# Side-chain substitutions in a minibinder against a probable Fe(2+)-trafficking protein

The target was a probable Fe(2+)-trafficking protein from bacteria.

Target sequence: MARMVFCQVLKREAPALEEAPYPGELGQRIIDNVSAEGWKQWLERLTTIINENRLSTADPGSLELIEKHMIGFLFDEGDYGGLPSGFVPQGQKK

Starting binder sequence: SIKEKIKEAERLYKELVNRYKKKGMMKSRGAQIILYAFKDYLKELKNAKSESEAEKILNDIRALL

Predicted complex (target, then binder):
């Protein structure tokens, strides 16, 4: 039986992650508030913003932007690292 | 093959870790976000059911470098 969580990304109940995907207090916040599907959408968003904005994971500025975008995407708060929240409900194509 | 894609992804993970160590970035919150995302993609790759699925996952992994 899958454990359910109210997913802040999907804005509905959905199957939870089996374990925290990130350590510490942030990891706990994620597992309590983001479903397995919501987390998968973040992973896809991550690679999308890297490619679309030509970010470098070796660049501290790019990493700071990514961190801020993650918080905005997952919890709908903050400045999203200066990127548009941009996400179209029900999965954007192209 | 899928096994070869897994080996490549594991090589890329070690490369990324080494890159962050050389730059003194291993404790950076942003770098940790990338490393943990990589681990999640690697888990997906190891469970891939076709070479097409595996190649798509490997391309997502490559974006993290």
């Amino acid at each position: 039986m899958a454990r359910m969580v109210f997913c802040q990304v999907l804005k509905r109940e959905a199957p939870a992650l089996e374990e925290a995907p990130y350590p510490g207090e942030l990891g706990q916040r994620i597992i309590d508030n983001v479903s397995a599907e919501g987390w998968k959408q973040w992973l896809e968003r991550l690679t999308t913003i890297i490619n679309e904005n030509r970010l470098s994971t070796a660049d501290p500025g790019s990493l700071e932007l990514i961190e801020k975008h993650m918080i905005g995407f997952l919890f709908d708060e903050g400045d999203y690292g200066g990127l548009p929240s941009g996400f179209v409900p029900q999965g954007q194509k192209k | 093959s899928i096994k070869e894609k897994i080996k490549e992804a594991e090589r890329l993970y070690k490369e990324l870790v080494n890159r962050y160590k050389k730059k003194g970035m291993m404790k950076s919150r942003g770098a940790q976000i990338i490393l943990y995302a990589f681990k999640d993609y690697l888990k997906e790759l190891k469970n891939a059911k076709s070479e097409s699925e595996a190649e798509k996952i490997l391309n997502d992994i490559r974006a993290l470098l």

All structures were computed rather than measured, and effects on binding were judged from the predicted interfaces.

1. The first mutant carried Ala63Phe in the binder's third helix, where alanine rested against target Thr47. It ranked lower than the starting design, which remained the template, the best design so far and the basis for the next mutant. The phenylalanine reached target Asn51 as well as Thr47, but a bulky ring may have been a poor partner for these polar side chains.

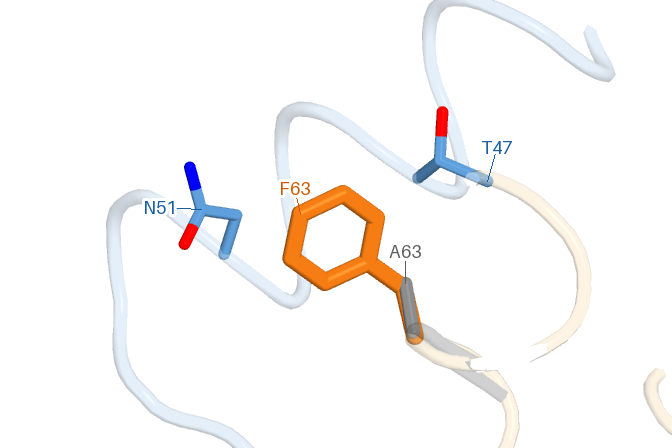
Ala63Phe beside target Thr47 and Asn51, with the old side chain in gray, the new one in orange and target residues in blue. In every panel, a dashed line is a polar contact in that particular model; only those that persist from model to model count as bonds in the text.

2. Asp40Leu replaced a second-helix residue that hydrogen-bonded to target Trp39, and Leu65Thr changed the binder's last residue, which only grazed target Thr57. The pair was expected to reduce affinity and was dropped. Leu40 lay against target Leu43 but could not make the hydrogen bond, and the salt bridge from binder Lys43 to target Glu19 disappeared. These polar losses may have outweighed the added nonpolar contact.

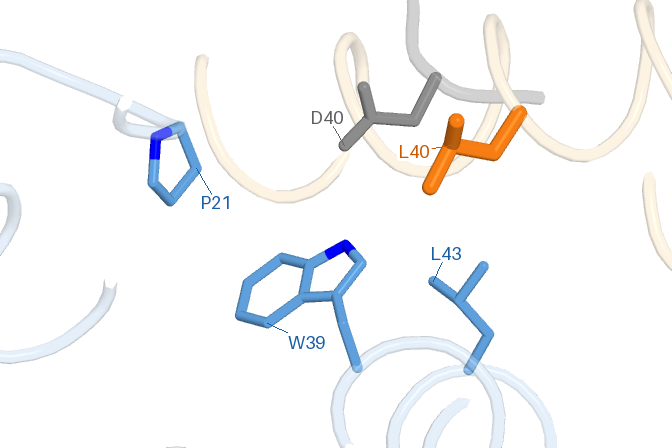
Asp40Leu with target Pro21, Trp39 and Leu43.

3. Tyr41Ile removed a second-helix ring that lay across target Leu43 and Thr47 and donated a hydrogen bond to the Leu43 backbone. The substitution was predicted to be harmless, but offered no advantage and was not adopted. Isoleucine kept only the packing against Leu43, which suggested that this nonpolar contact mattered more than the hydrogen bond.

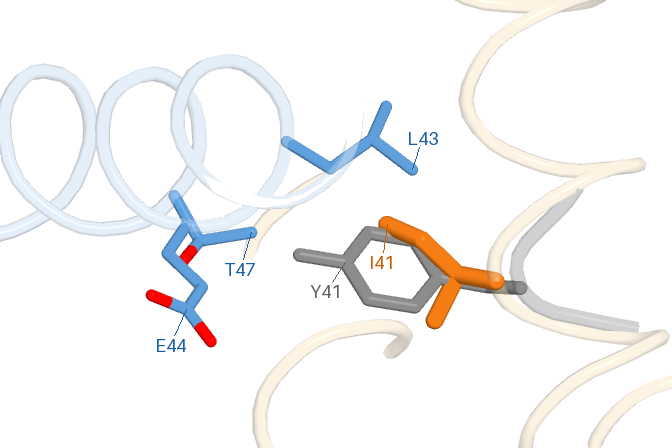
Tyr41Ile with target Leu43, Glu44 and Thr47.

4. Ala31Asn was combined with Leu64Ile. Ala31, in the second helix, hardly met target Leu63, while Leu64, in the third, sat against target Leu46 and hydrogen-bonded through its backbone to target Thr57. This mutant was expected to be a much weaker binder and was set aside. Ile64 kept the backbone bond but touched target Ile50 in place of Leu46. Branching nearer the backbone may have spoiled the fit, though Asn31, still at the edge of Leu63, could share the blame.

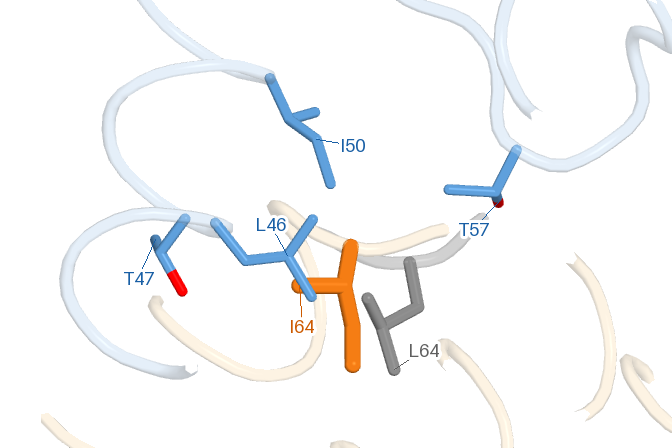
Leu64Ile with target Leu46, Thr47, Ile50 and Thr57.

5. Tyr36Phe took the hydroxyl from a second-helix ring that contacted target Tyr22 and Pro23, and Ala63Pro replaced the alanine next to target Thr47. The combination was computed to be unfavorable, so the template stood. Phe36 shifted to target Pro21 and Trp39, Pro63 added target Ile50 and Asn51, and binder Asp40 lost its bond to Trp39. Either the shifted ring or proline's tendency to disturb helices could have been responsible.

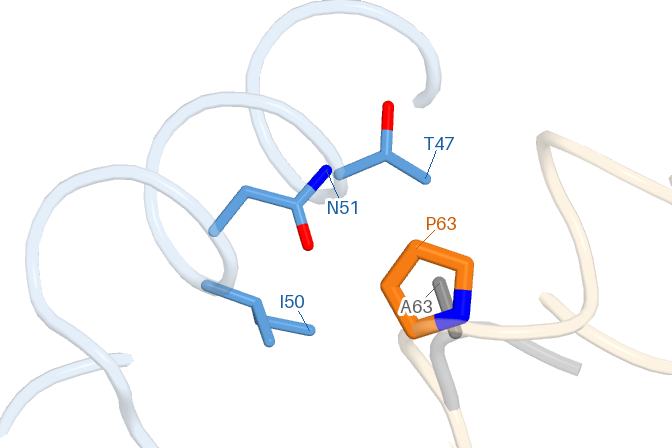
Ala63Pro with target Thr47, Ile50 and Asn51.

6. Leu16Ile and Ala37Ile altered residues with only marginal contacts, Leu16 in the first helix with target Thr57 and Ala37 in the second with target Leu43 and Leu46. The mutant ranked lower and was discarded. Ile16 stayed marginal, while Ile37 pressed against target Trp39, Leu43 and Leu46. However, binder Ile34 lost target Leu46 and Ile66, and binder Tyr41 lost target Thr47, so the added bulk may have wedged its neighbors away.

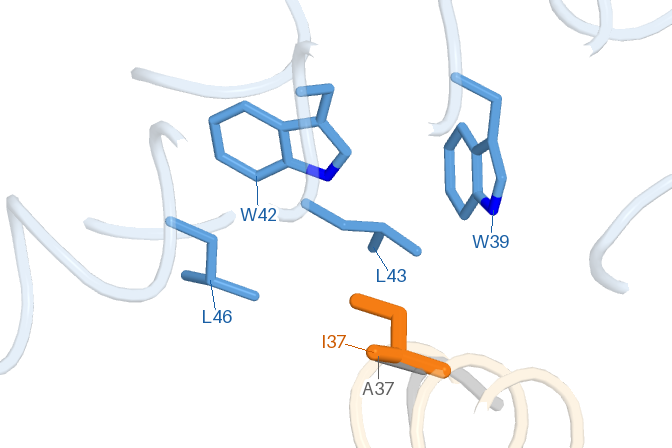
Ala37Ile with target Trp39, Trp42, Leu43 and Leu46.

7. Tyr36Trp enlarged the ring beside target Tyr22 and Pro23, and Leu64Phe enlarged the side chain on target Leu46. Together they were predicted to be harmful, and neither was kept. Trp36 moved to target Pro21 and Trp39, while Phe64 retained the leucine's contacts and added target Ile50. Binder Ile34 lost target Ile66 and the salt bridge to target Glu19 broke, perhaps because the larger rings changed how the binder sat.

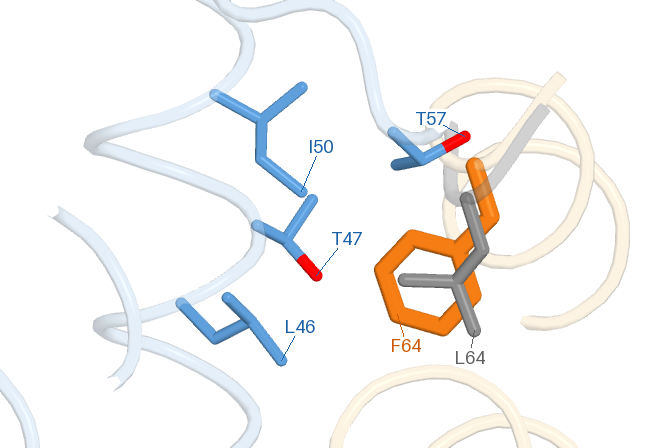
Leu64Phe with target Leu46, Thr47, Ile50 and Thr57.

8. Leu64Ala, made alone, shortened the side chain that met target Leu46. It was expected to reduce affinity sharply, and leucine stayed. The backbone bond to target Thr57 survived, but the Leu46 contact vanished, and binder Tyr41 and Ala63 both left target Thr47. The leucine thus appeared to be a hydrophobic anchor that also held nearby residues in place.

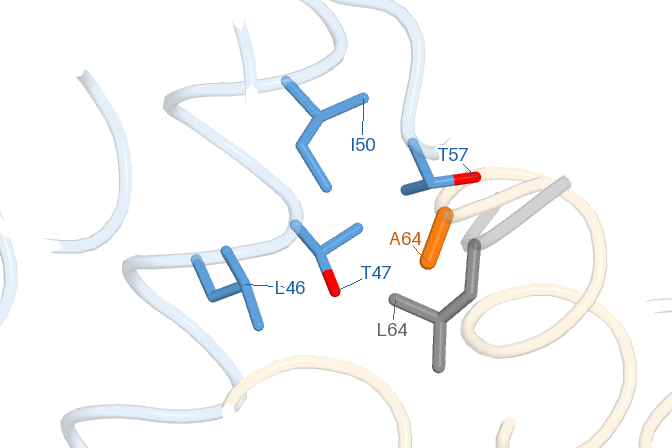
Leu64Ala with target Leu46, Thr47, Ile50 and Thr57.

9. Ser28Tyr lay in the loop before the binder's second helix, where serine just brushed target Leu63. The result was expected to be a weaker binder and was not carried forward. Tyrosine reached target Pro60, but binder Ile34, Tyr36 and Tyr41 lost target Leu63, Pro23 and Thr47, respectively. Contact gained at the rim probably came at the expense of packing along the helix.

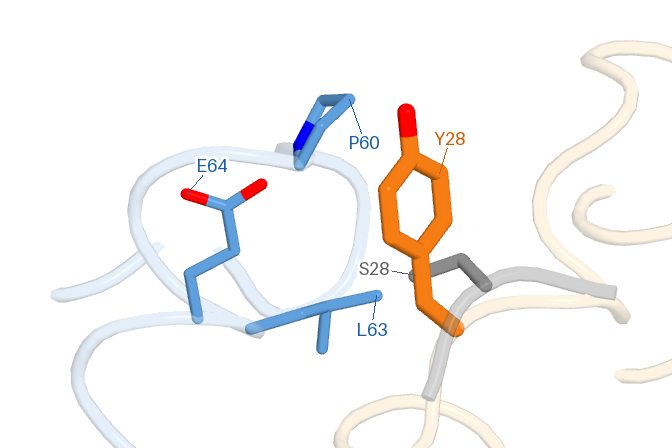
Ser28Tyr with target Pro60, Leu63 and Glu64.

10. Gln32Phe and Ile33Leu changed second-helix neighbors that both touched target Tyr22, with Ile33 also reaching target Glu67 and Met70. The pair was computed to be unfavorable and was dropped. Phe32 spread over target Pro21, Tyr22 and Pro23, and Leu33 exchanged Glu67 for target Trp39. Binder Ile34 meanwhile lost target Leu46 and Ile66, suggesting that the helix had been drawn away from that hydrophobic patch.

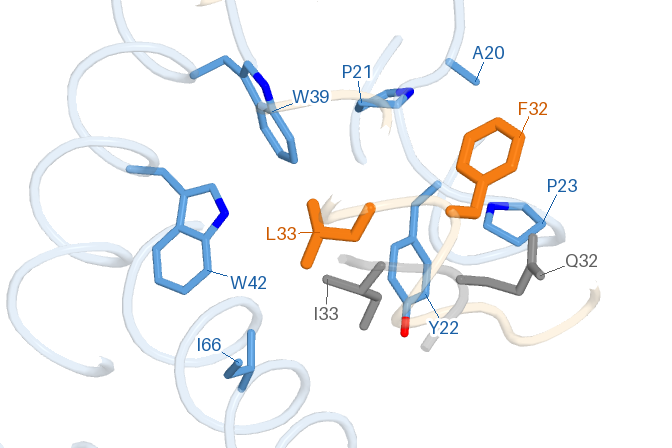
Gln32Phe and Ile33Leu with target residues including Pro21, Tyr22, Pro23 and Trp39.

11. Tyr41Asp put a short acidic side chain in place of the ring on target Leu43 and Thr47. This mutant ranked far lower, leaving the template unchanged. Aspartate found no lasting partner on the target, and binder Ile34 lost target Leu63 and Ile66. A carboxylate, which is costly to remove from water, was probably ill suited to covering a leucine.

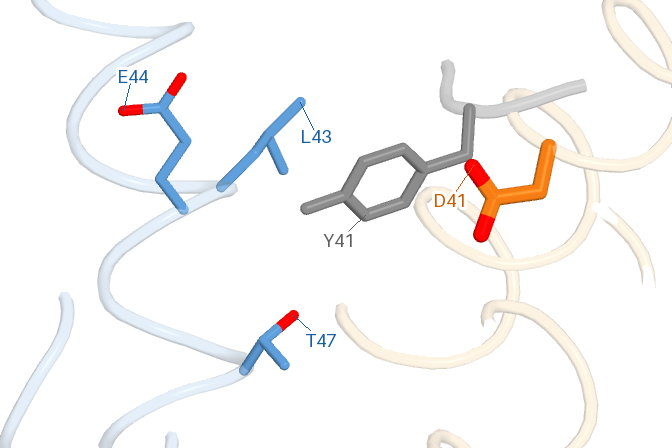
Tyr41Asp with target Leu43, Glu44 and Thr47.

12. Leu65Asn changed only the terminal residue, which lay loosely by target Thr57. Predicted affinity was essentially unchanged, and the template was retained. Asparagine was just as peripheral as leucine. This tolerance of a polar residue hinted that Asp40Leu had been the costlier half of the second mutant, although threonine was never tried alone at position 65.

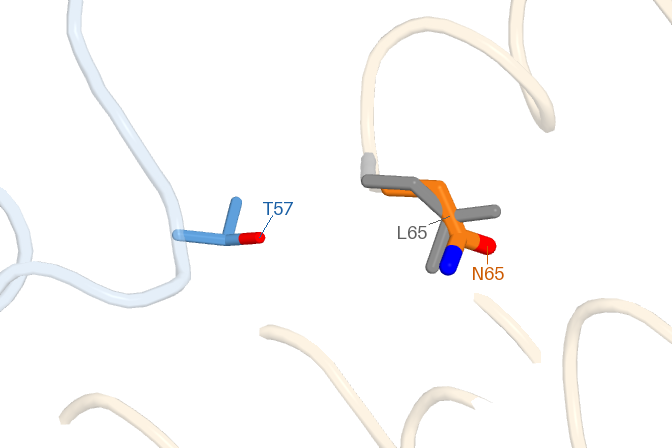
Leu65Asn with target Thr57.

13. Tyr41Val placed a small hydrophobic residue where tyrosine had covered target Leu43 and Thr47. It was predicted to be very harmful and was not kept. Valine made no persistent contact with the target, and the binder's polar links to target Trp39 and Glu19 were lost. Since isoleucine, only one carbon larger, had been tolerated, the position seemed to need enough length to reach Leu43 as well as nonpolar character.

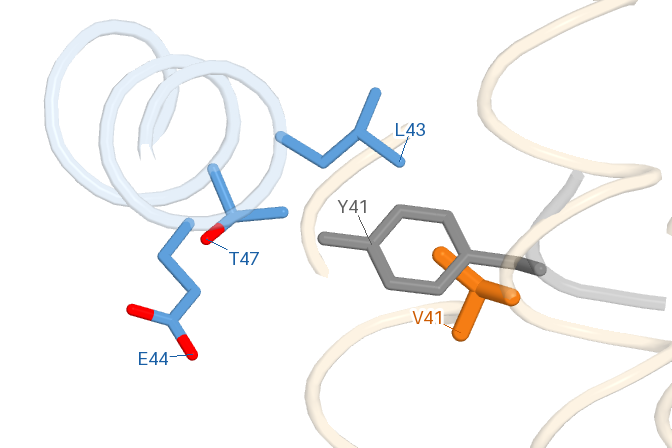
Tyr41Val with target Leu43, Glu44 and Thr47.

14. Gly30Asn added a side chain early in the second helix, where glycine made only glancing contact with target Leu63 and Glu67. The substitution was computed to be strongly unfavorable, so glycine remained. Asparagine packed against both residues and hydrogen-bonded to target Tyr22, Glu67 and the Leu63 backbone. Yet binder Met25, Arg29 and Gln32 lost packing against target Pro60, Glu67 and Tyr22, respectively. Glycine probably allowed a close approach that new hydrogen bonds could not replace.

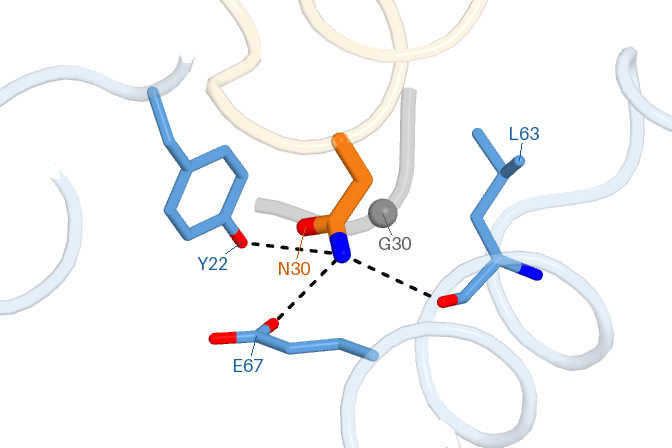
Gly30Asn with target Tyr22, Leu63 and Glu67.

15. Asp40Ser exchanged the aspartate bonded to target Trp39 for a smaller, neutral residue. It was expected to enhance affinity, and this mutant became the template. Serine preserved the hydrogen bond and also nestled against target Leu43, whereas leucine at this position had supplied only the packing. A small hydroxyl probably satisfied Trp39 without bringing a charge up to a nonpolar surface.

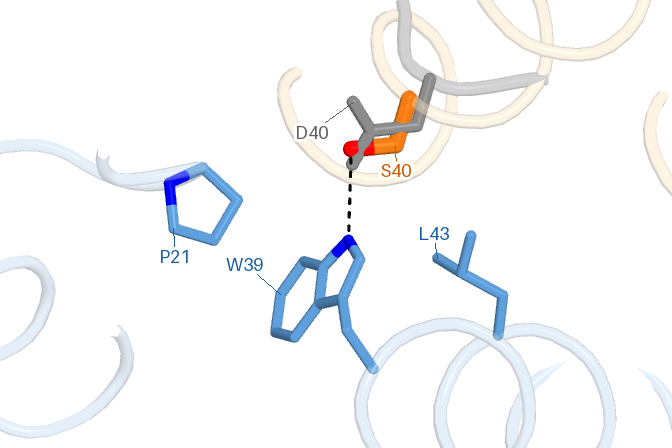
Asp40Ser with target Pro21, Trp39 and Leu43.

16. Gln32Arg and Tyr41Phe were made on the Ser40 template, in which Gln32 only skimmed target Tyr22, and Tyr41 still covered target Leu43 and Thr47 and bonded to the Leu43 backbone. The mutant was expected to be a stronger binder and became the template in turn. Arg32 lay against Tyr22, a pairing that can benefit from attraction between a cation and an aromatic ring. Phe41 kept the packing without the hydrogen bond, again suggesting that the hydroxyl was dispensable. Neither substitution was tried alone, so the gain could not be assigned to one.

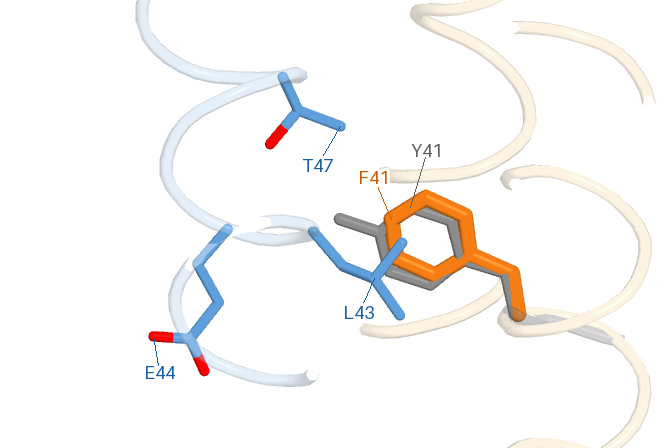
Tyr41Phe with target Leu43, Glu44 and Thr47.

17. Ser40Trp replaced the serine that bonded to target Trp39 and touched target Leu43. It ranked far lower than the template and was rejected. Tryptophan contacted both residues but lost the hydrogen bond, and binder Ile34 parted from target Ile66. In line with the leucine variant, the site seemed to prefer a compact polar group to hydrophobic bulk.

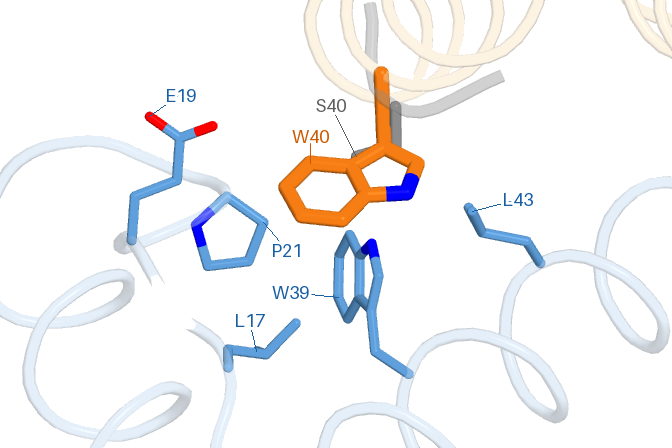
Ser40Trp with target Leu17, Glu19, Pro21, Trp39 and Leu43.

The best design overall was mutant 16, which carried Gln32Arg, Asp40Ser and Tyr41Phe. It ranked far higher than the starting design, and its interface was predicted with confidence.

Final binder sequence: SIKEKIKEAERLYKELVNRYKKKGMMKSRGARIILYAFKSFLKELKNAKSESEAEKILNDIRALL

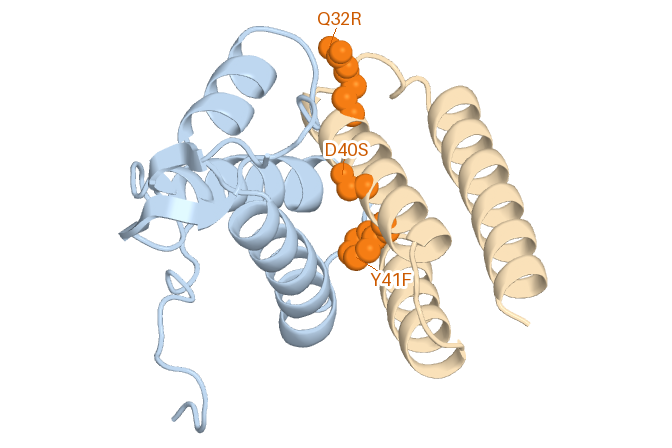
The final complex, with the target in pale blue, the binder in pale orange and the side chains that differ from the start as orange spheres.

The predictions favored a binder that covered the target's hydrophobic helical surface with closely fitting side chains. Binder Ile34 lay on target Leu46, Leu63 and Ile66, binder Ile33 reached target Met70, and binder Leu64 was an apparent anchor on target Leu46. Binder position 41 needed a hydrophobic side chain long enough to reach target Leu43, a role filled by phenylalanine, tyrosine or isoleucine. Position 40 did best with a small, neutral hydrogen-bonding partner for target Trp39, and position 30 was better left as glycine.

Around this core, the favored binder placed its Arg32 and Tyr36 against target Tyr22, bonded its Tyr20 to the backbone of target Thr57, and formed salt bridges from its Arg29 and Lys43 to target Glu67 and Glu19. The predictions disfavored short side chains at binder positions 41 and 64 and bulky ones at 28, 40 and 63, with less direct evidence against bulk at 37. Added contacts generally did not pay when they displaced existing packing, particularly that of binder Ile34.